Designing a minibinder against a bacterial heme-binding protein

The target is a bacterial heme-binding protein: MSTLTLAAAEEIADAAHRHAQEVGKAVSVAVVDAGGFPVAIRRADGARPLTPDIARAKAYTAAIMQRPGAMLKKWQESQPVFFSQLSQLPGAAMPILATEGSVTIKKDGEVIGGLGIAGGTADEDQRIADAVLRSLGYEMEFAAWGVSGTPAGKEA

The starting minibinder is: MPEELKGQSPMVEQYASYEFADLETGQEVTVSTPEGRAKLKRIAEKALAEFEADPESANSPSDQESIEDLREFIAFLSQ

Backbone model:
Amino acid sequence: MSTLTLAAAEEIADAAHRHAQEVGKAVSVAVVDAGGFPVAIRRADGARPLTPDIARAKAYTAAIMQRPGAMLKKWQESQPVFFSQLSQLPGAAMPILATEGSVTIKKDGEVIGGLGIAGGTADEDQRIADAVLRSLGYEMEFAAWGVSGTPAGKEA
Amino acid sequence: MPEELKGQSPMVEQYASYEFADLETGQEVTVSTPEGRAKLKRIAEKALAEFEADPESANSPSDQESIEDLREFIAFLSQ
């Protein structure tokens, strides 16, 4: 697939719920496009009521900031007022959540969307997100390993 | 062992073709230098320990794939 479609977003969400079920977790999943607009938001039975909004904010963050939410944690820690202000910009559709379970969806090195997982622990949400990317053949970011990966020869 | 990486698992070849950054520090780490390999090994060993300490990972096919990939990559980095 060359662009993020509803069909792709549904496939991503299906994979996310499957991987969460493998570890006994009920999660909410959000898939947004490159502009951060939601394409699919799904709450599994038993996932807590706030998790769809958290998942959407995570997906939004990855898409808009063009990098995994976990990668933003050091920046947020060093400039917490700035990150609070980012969440309050007049045009912001969602808060910026610089945390795990927030990954980019990439095609040919370009971010075409964002994926957010909420409902497990931070590490669990991240591992579910990475499993989705792996199982569907999207470019990996390896954030569950504690790194951000880019194919050699590409500009970050 | 770049030639050994060629013809190993597709995942090991993928990792060897990637440039990495440590998420905690933002520092670039790569397999092409002794310093980068040592740093990646420490990061990969920490990740492996975290997967292995989680009892739910034993019942997760996707976590077991990550564990296998991490073990292969650590073995490469240990040479």
């Amino acid at each position: 697939m060359s662009t993020l479609t509803l069909a792709a977003a549904e496939e991503i969400a299906d994979a996310a719920h499957r991987h969460a079920q493998e570890v006994g977790k009920a999660v909410s999943v959000a898939v947004v496009d490159a502009g951060g607009f939601p394409v699919a938001i799904r709450r599994a039975d038993g996932a807590r009521p706030l998790t769809p909004d958290i998942a959407r904010a995570k997906a939004y963050t990855a898409a808009i900031m063009q990098r995994p939410g976990a990668m933003l944690k050091k920046w947020q820690e060093s400039q917490p007022v700035f990150f609070s202000q980012l969440s309050q910009l007049p045009g912001a559709a969602m808060p910026i959540l610089a945390t795990e379970g927030s990954v980019t969806i990439k095609k040919d090195g370009e971010v075409i969307g964002g994926l957010g997982i909420a409902g497990g622990t931070a590490d669990e949400d991240q591992r579910i997100a990475d499993a989705v990317l792996r199982s569907l053949g999207y470019e990996m970011e390896f954030a569950a390993w504690g790194v951000s990966g880019t194919p050699a020869g590409k500009e970050a | 062992m770049p030639e050994e990486l060629k013809g190993q698992s597709p995942m090991v070849e993928q990792y060897a073709s990637y440039e990495f950054a440590d998420l905690e520090t933002g520092q670039e780490v790569t397999v092409s230098t002794p310093e980068g390999r040592a740093k990646l090994k420490r990061i990969a060993e920490k990740a492996l320990a975290e997967f292995e300490a989680d009892p739910e990972s034993a019942n997760s096919p996707s976590d077991q794939e990550s564990i296998e990939d991490l073990r292969e990559f650590i073995a490469f980095l240990s040479q």

All structures and binding effects described here are inferred by computation, not measured.

1. Is binding preserved in the E19L/S60A/P61A variant? The first baseline is the starting design, which has no reliable placement on the target, so no contacts can be assigned to its Glu19 (strand), Ser60 (loop) or Pro61 (helix 4). Predicted binding is reduced, and the baseline stays. The variant cannot be placed reliably either, which leaves the decline unexplained.

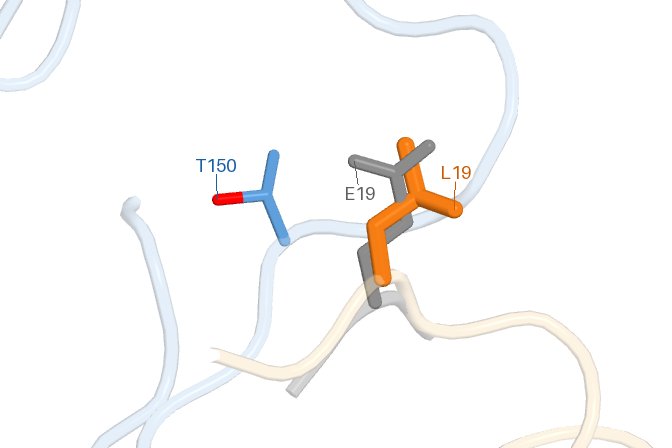
E19L near target Thr150, with the old binder laid onto the new pose, the old side chain in gray, the new one in orange and the target in blue. The close-ups each come from a single predicted structure, whose polar contacts are dashed; only those that persist from model to model count as bonds in the text.

2. Is binding impaired by E24M/E56K/L70F, which removes a loop acid, reverses a charge in helix 3 and enlarges a hydrophobic residue in helix 4? Yes, it is predicted to be impaired, and the substitutions are set aside. Neither design settles convincingly on the target, so no particular contact can be blamed.

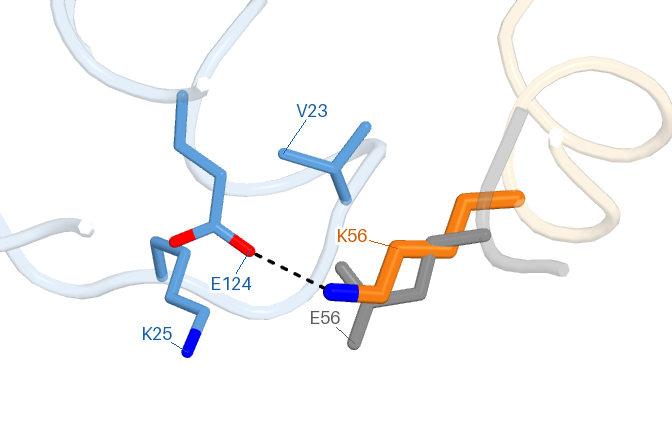
E56K with target Val23, Lys25 and Glu124.

3. What happens to binding with E24D/D54G/L70V, which shortens one loop acid, replaces another with glycine and trims the binder's Leu70? Modelled binding gets weaker, so the starting design remains the baseline. There is again no trustworthy interface from which to read a cause.

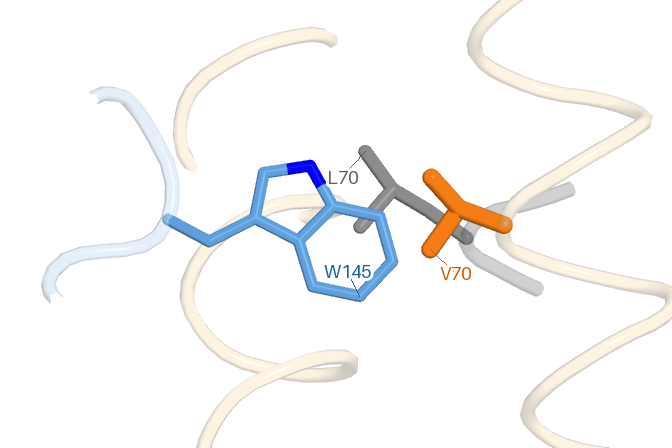
L70V with target Trp145.

4. Would dropping S17Y/F20V/E56R from the panel mean missing a better binder? It adds an aromatic ring to helix 1, removes one from the strand and reverses a charge in helix 3, all at positions with no established partners. Nothing would be missed, as predicted binding declines. The binder's position remains uncertain, and so does the reason.

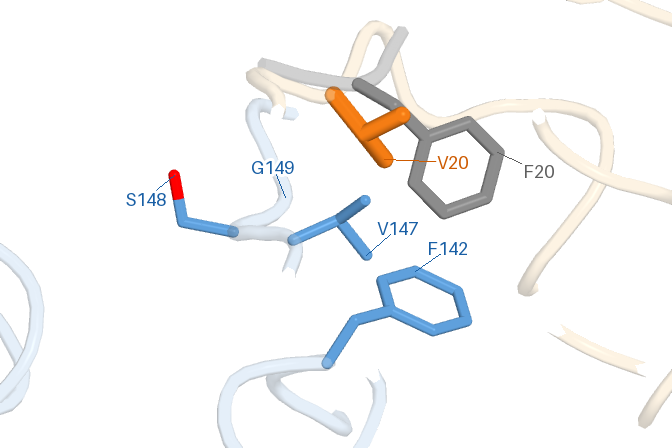
F20V with target Phe142, Val147, Ser148 and Gly149.

5. Is binding preserved with E13K/S17T/S66D, which reverses a charge and adds a methyl group in helix 1 while putting an acid in helix 4? It is predicted to be preserved and greatly improved, and this variant becomes the baseline. The binder now has a defined position. Its Asp66 forms a salt bridge with target Arg134 and a hydrogen bond to target Trp145, its Thr17 makes a backbone hydrogen bond with target Ala152, and its Lys13 has no lasting contact. The new charge pair may help seat the binder, but no substitution can be credited alone.

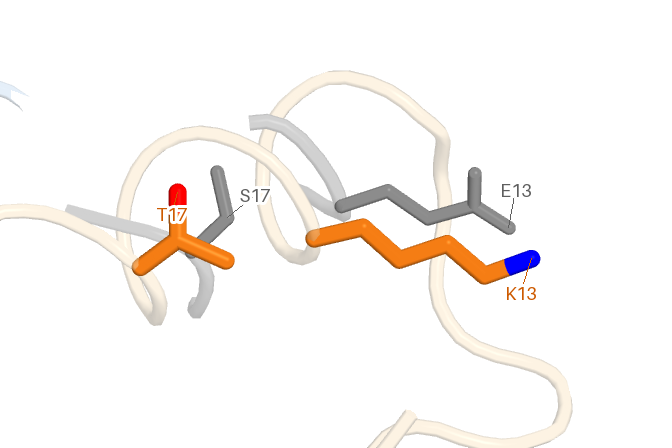
S17T and E13K, with no target residue close enough to be drawn.

6. Ala21, in the binder's strand, pairs its backbone with that of target Ser148. Is binding impaired by A21L? Yes, severely, according to the prediction, so alanine stays. Leu21 keeps the backbone hydrogen bond, but the binder's Tyr18 loses its bond to the backbone of target Met140. The larger side chain may shift how the strand sits, disturbing a contact some way off.

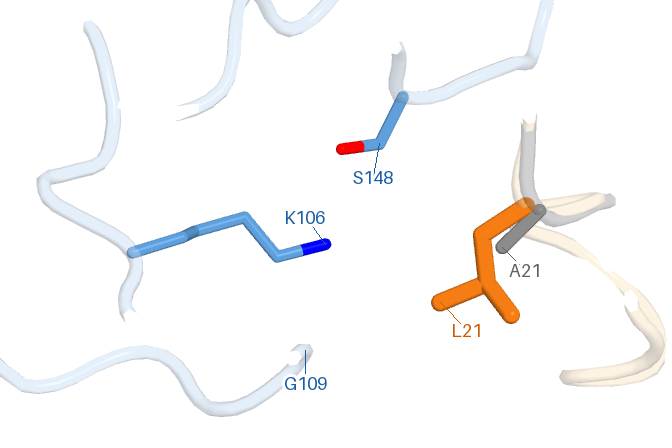
A21L with target Lys106, Gly109 and Ser148, the old binder laid onto the new pose.

7. What happens to binding with E19N/L23V/E50V? The binder's Glu19 pairs backbones with target Thr150 and rests on Ala152, while its Glu50, in helix 2, lies near the like charge of target Asp123. Its loop residue Leu23 nestles among target Ala70, Met71, Ala143 and Gly146 to Ser148, with a backbone bond to Gly146. Computed binding gets much weaker, and the variant has no dependable placement. Valine may be too short to fill the leucine's site, outweighing any relief of charge repulsion, though the effects are not separated.

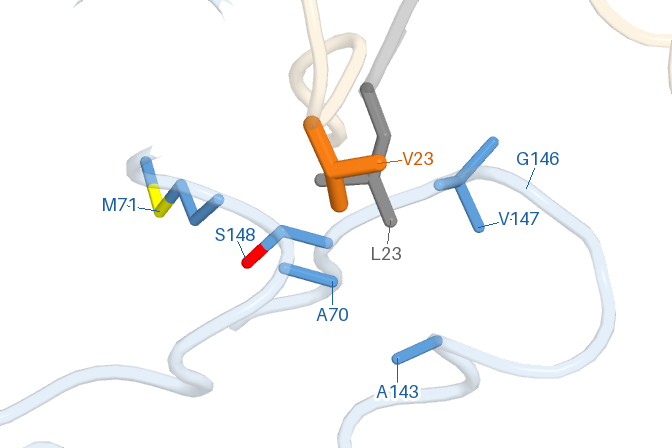
L23V with target Ala70, Met71, Ala143 and Gly146 to Ser148, the variant laid onto the earlier design's pose.

8. Would leaving out T17G/Y18D/T25S mean missing a better binder? The binder's Thr17 bonds to the backbone of target Ala152, and its loop residue Thr25 grazes target Lys74. Its strand residue Tyr18 bonds to the target's Met140 backbone and lies against Phe142 and Gly149 to Pro151. The variant can go, because predicted binding falls steeply and no clear interface survives. Replacing a broad ring with a small acid probably sacrifices packing, and glycine may loosen the adjoining backbone.

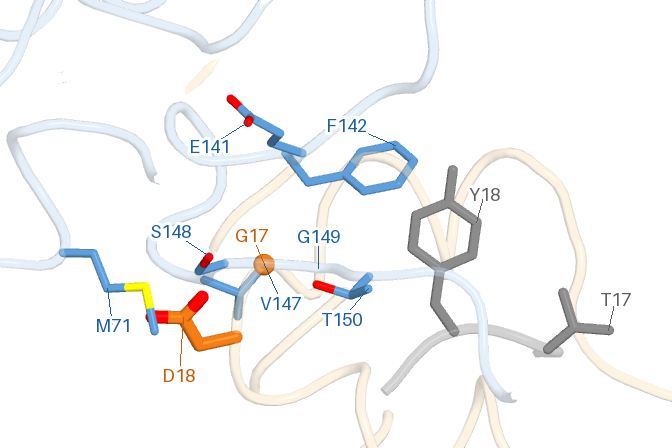
Y18D and T17G with target residues including Phe142, Gly149 and Thr150, the variant laid onto the earlier design's pose.

9. Is binding preserved in the Y15W/E19D/D66R variant? In the baseline, Tyr15 of helix 1 leans on target Phe142 and Trp145, Glu19 pairs with target Thr150, and Asp66 engages target Arg134 and Trp145. Binding is predicted to be sharply reduced, with no settled arrangement of the two proteins. An arginine facing target Arg134 could turn attraction into repulsion, although the bulkier tryptophan or aspartate's poor fit to strands could also matter.

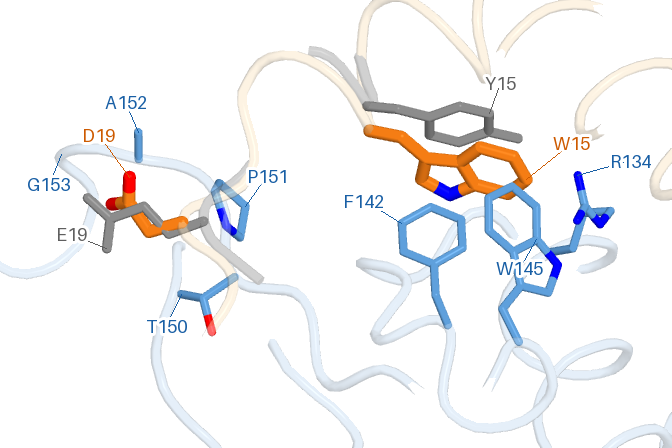
E19D and Y15W with target residues including Phe142, Trp145 and Thr150, the variant laid onto the earlier design's pose.

10. Is binding impaired by A21Y/D69I/L70F? The binder's Ala21 pairs with target Ser148. In helix 4, Asp69 forms a salt bridge with target Arg134 and joins Leu70 against target Trp145. Modelled binding is badly impaired, and the variant cannot be positioned with confidence. Isoleucine cannot keep the salt bridge, and tyrosine adds bulk where leucine was already unfavorable, so either could contribute, as could crowding by the phenylalanine.

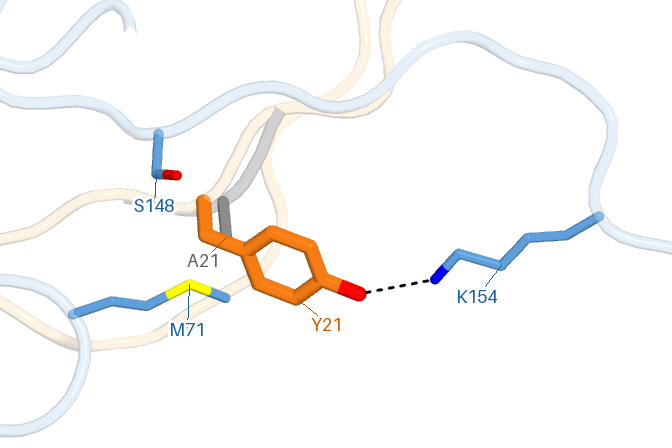
A21Y with target Met71, Ser148 and Lys154.

11. Met1, at the binder's amino terminus, has no persistent contact with the target. What happens to binding with M1L? It improves in the prediction, and the substitution joins the baseline. Leu1 has no persistent contact either, so the interface does not explain the gain.

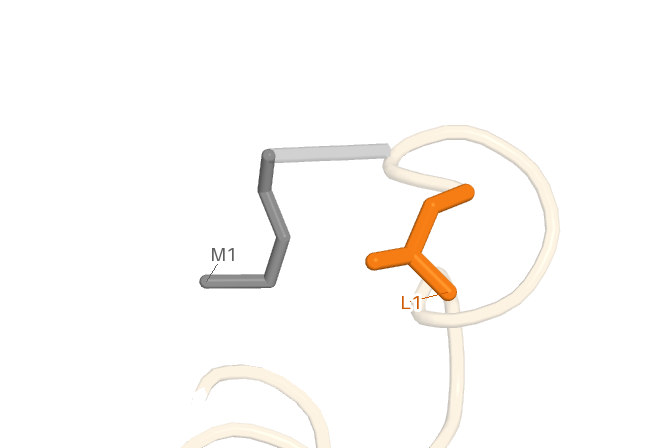
M1L with the old binder laid onto the new pose and no target residue close enough to be drawn.

12. The binder's strand residue Phe20 sits against target Phe142, Val147 and Gly149. Would skipping F20Y mean missing a better binder? No, binding is expected to decline greatly. Tyr20 touches the same residues, so no lost partner accounts for the drop. One possibility is that the added hydroxyl is costly to bury in largely nonpolar surroundings.

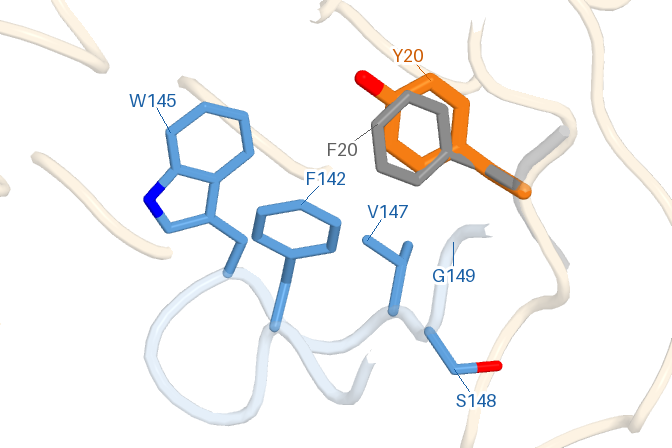
F20Y with target Phe142, Trp145 and Val147 to Gly149, the old binder laid onto the new pose.

13. Is binding preserved with Y18N/E19H/I43D? The binder's Tyr18 covers target Phe142 and Gly149 to Pro151, Glu19 pairs with target Thr150, and Ile43 of helix 2 meets target Val147. Predicted binding is heavily reduced, and a reliable placement is lost. Asparagine and aspartate both put small polar groups where larger side chains provided hydrophobic packing, a plausible cause, though the histidine's share is unknown.

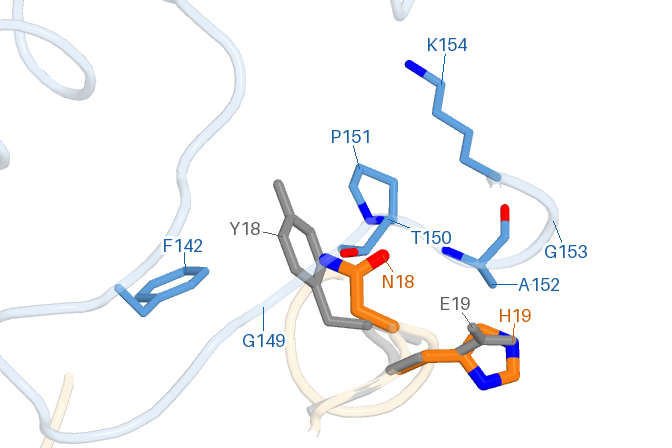
Y18N and E19H with target Phe142 and Gly149 to Lys154, the variant laid onto the earlier design's pose.

14. Glu56, in the binder's helix 3, only brushes target Val23. Is binding impaired by E56L? Yes, the computed loss is large. Leu56 makes no stable contact with the target, despite the hydrophobic valine nearby. So light a touch hardly explains the result, and the glutamate may instead matter for the binder's own shape or surface charge.

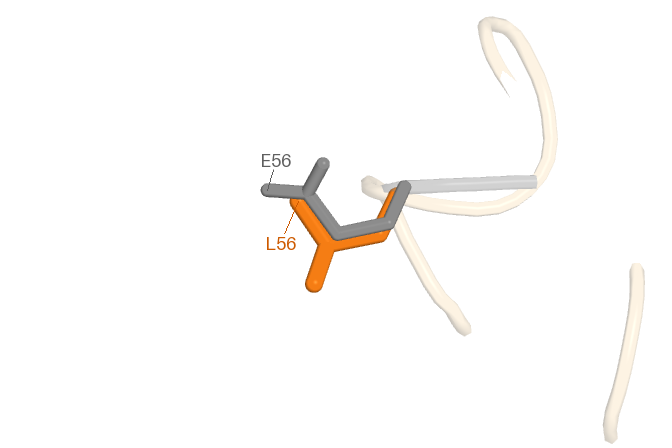
E56L with the old binder laid onto the new pose and no target residue near enough to show.

15. Glu65, in the binder's helix 4, lies against target Arg134. What happens to binding with E65L? It is predicted to get far weaker, and the binder no longer finds a definite position. Leucine offers packing but no charge, so this single substitution suggests that an acid is valuable beside the arginine.

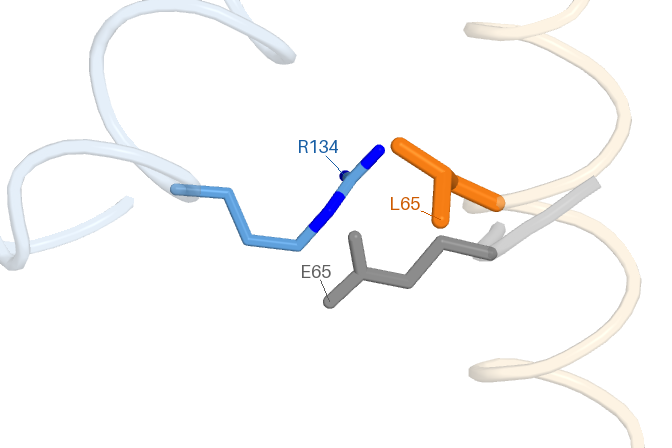
E65L with target Arg134.

16. Would omitting L23F/S60N/D69T mean missing a better binder? The binder's Leu23 fills the site around target Met71, Ala143 and Val147, Ser60 touches target Glu22, and Asp69 meets target Arg134 and Trp145. The variant is no loss, since modelled binding drops sharply and its placement becomes uncertain. Phenylalanine may fit the leucine's site poorly, and threonine cannot supply the salt bridge, but neither is tested alone.

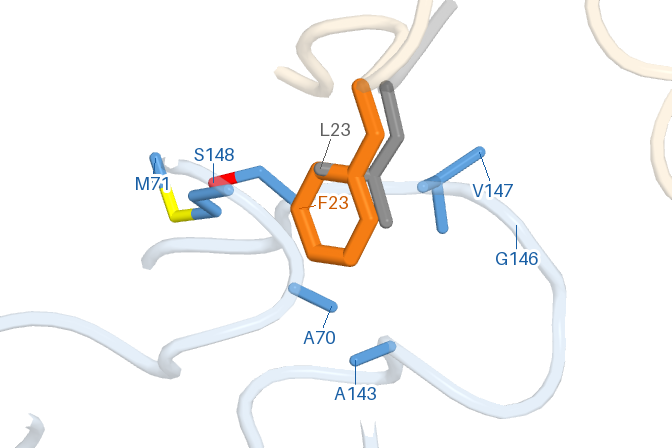
L23F with target Ala70, Met71, Ala143 and Gly146 to Ser148, the variant laid onto the earlier design's pose.

17. Is binding preserved in the Y15L/T17L/D66S variant? In the current baseline, Tyr15 rests on target Phe142 and Trp145, Thr17 just skims target Ala152, and Asp66 bonds to target Arg134 and Trp145. Predicted binding is preserved and improved, making this the new baseline. Leu15 keeps the same aromatic partners, Leu17 makes a backbone hydrogen bond with target Ala152, and Ser66 only grazes target Trp145. Elsewhere, the binder's Glu56 settles against target Val23, while its Phe20 parts from target Phe142. The salt bridge from position 66 is evidently dispensable here, perhaps because the leucines stabilize helix 1 while other acids still serve target Arg134.

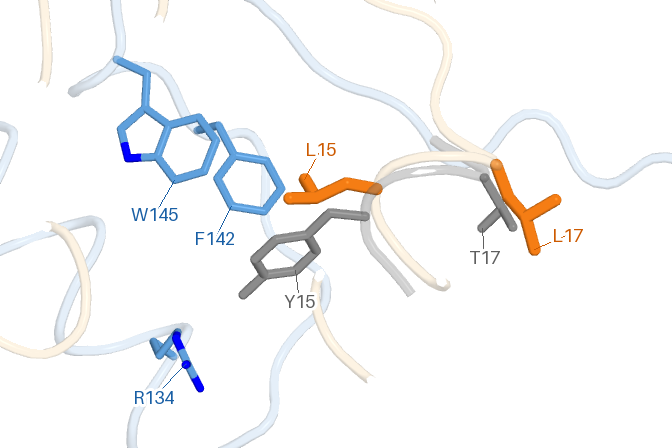
Y15L and T17L with target Arg134, Phe142 and Trp145.

18. Is binding impaired by K13V/L15Y/S62Y? The binder's Lys13 has no regular partner, Leu15 lies on target Phe142 and Trp145, and Ser62 of helix 4 hydrogen-bonds to target Glu22 through both backbone and side chain. Binding is predicted to be strongly impaired, with no credible interface remaining. Earlier baselines accommodated Tyr15, which shifts suspicion toward a bulky ring displacing the close serine bonds, or valine unsettling helix 1.

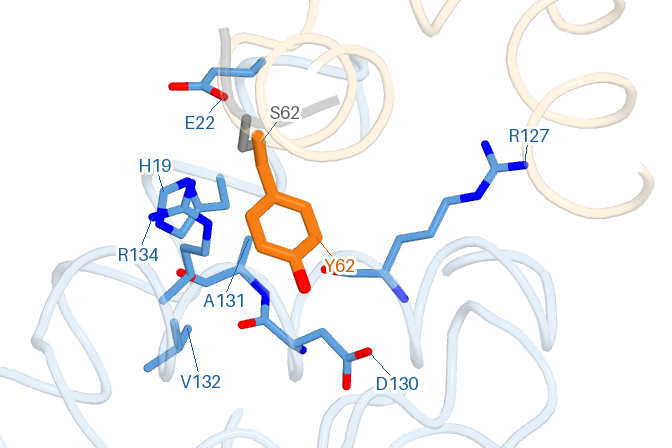
S62Y with target residues including His19, Glu22 and Arg127, the variant laid onto the earlier design's pose.

19. What happens to binding with F20H/L23R/F51V? The binder's Phe20 contacts target Val147 and Gly149, Leu23 occupies the site beside target Met71 and Ala143, and Phe51 of helix 2 lies against target Arg127. Computed binding becomes much weaker, so the baseline stands. The variant has no secure position, plausibly because arginine brings charge into a mostly nonpolar site while the other substitutions reduce hydrophobic packing.

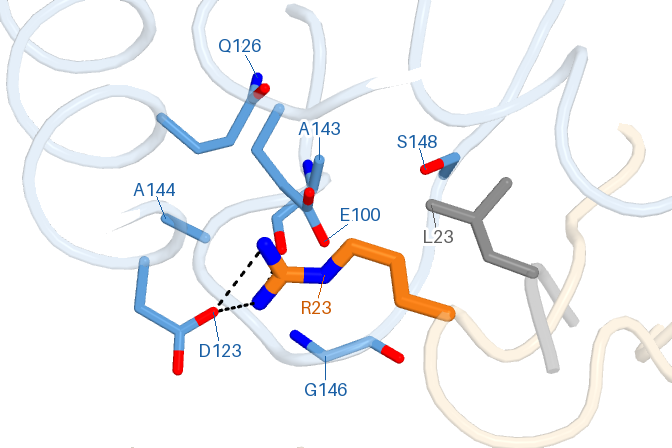
L23R with target residues including Asp123, Ala143, Gly146 and Ser148.

The best design overall is variant 17, which differs from the start by M1L/E13K/Y15L/S17L and is predicted to bind far better, through a confidently modelled interface: LPEELKGQSPMVKQLALYEFADLETGQEVTVSTPEGRAKLKRIAEKALAEFEADPESANSPSDQESIEDLREFIAFLSQ

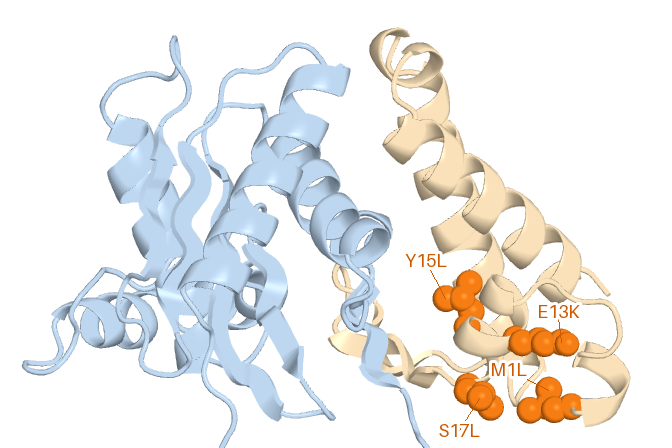
The whole final complex, with the target in pale blue, the binder in pale orange and side chains that differ from the start as orange spheres.

What does this target want from a binder? The predictions favor an extended segment running along the target's Gly146 to Ala152, held by backbone hydrogen bonds from binder positions 17, 19, 21 and 23. Side chains still matter along this pairing. The favored set is tyrosine at 18, reaching target Met140 and Phe142, phenylalanine at 20 against target Val147, a small alanine at 21, and leucine at 23 beside target Met71 and Ala143. Around them, the binder's hydrophobic Met11, Leu15, Ile43, Ala47, Leu70 and Phe73 cover the patch formed by target Phe142, Trp145 and Val147.

Against the target's helices, the predictions favor polar partners: acids at binder positions 65 and 69 for target Arg134, acids at 54 and 63 for target Arg127, and a small hydrogen-bonding residue at 62 for target Glu22. An acid at 66 appears optional. Several of these preferences rest only on the modelled structure or on grouped substitutions.

The clearest things to avoid, each predicted to be costly on its own, are a bulky leucine at binder position 21, an added hydroxyl at 20, and leucine in place of Glu56 or Glu65. With less certainty, the predictions also disfavor removing the ring at 18, resizing or charging the residue at 23, and placing a positive charge opposite target Arg134.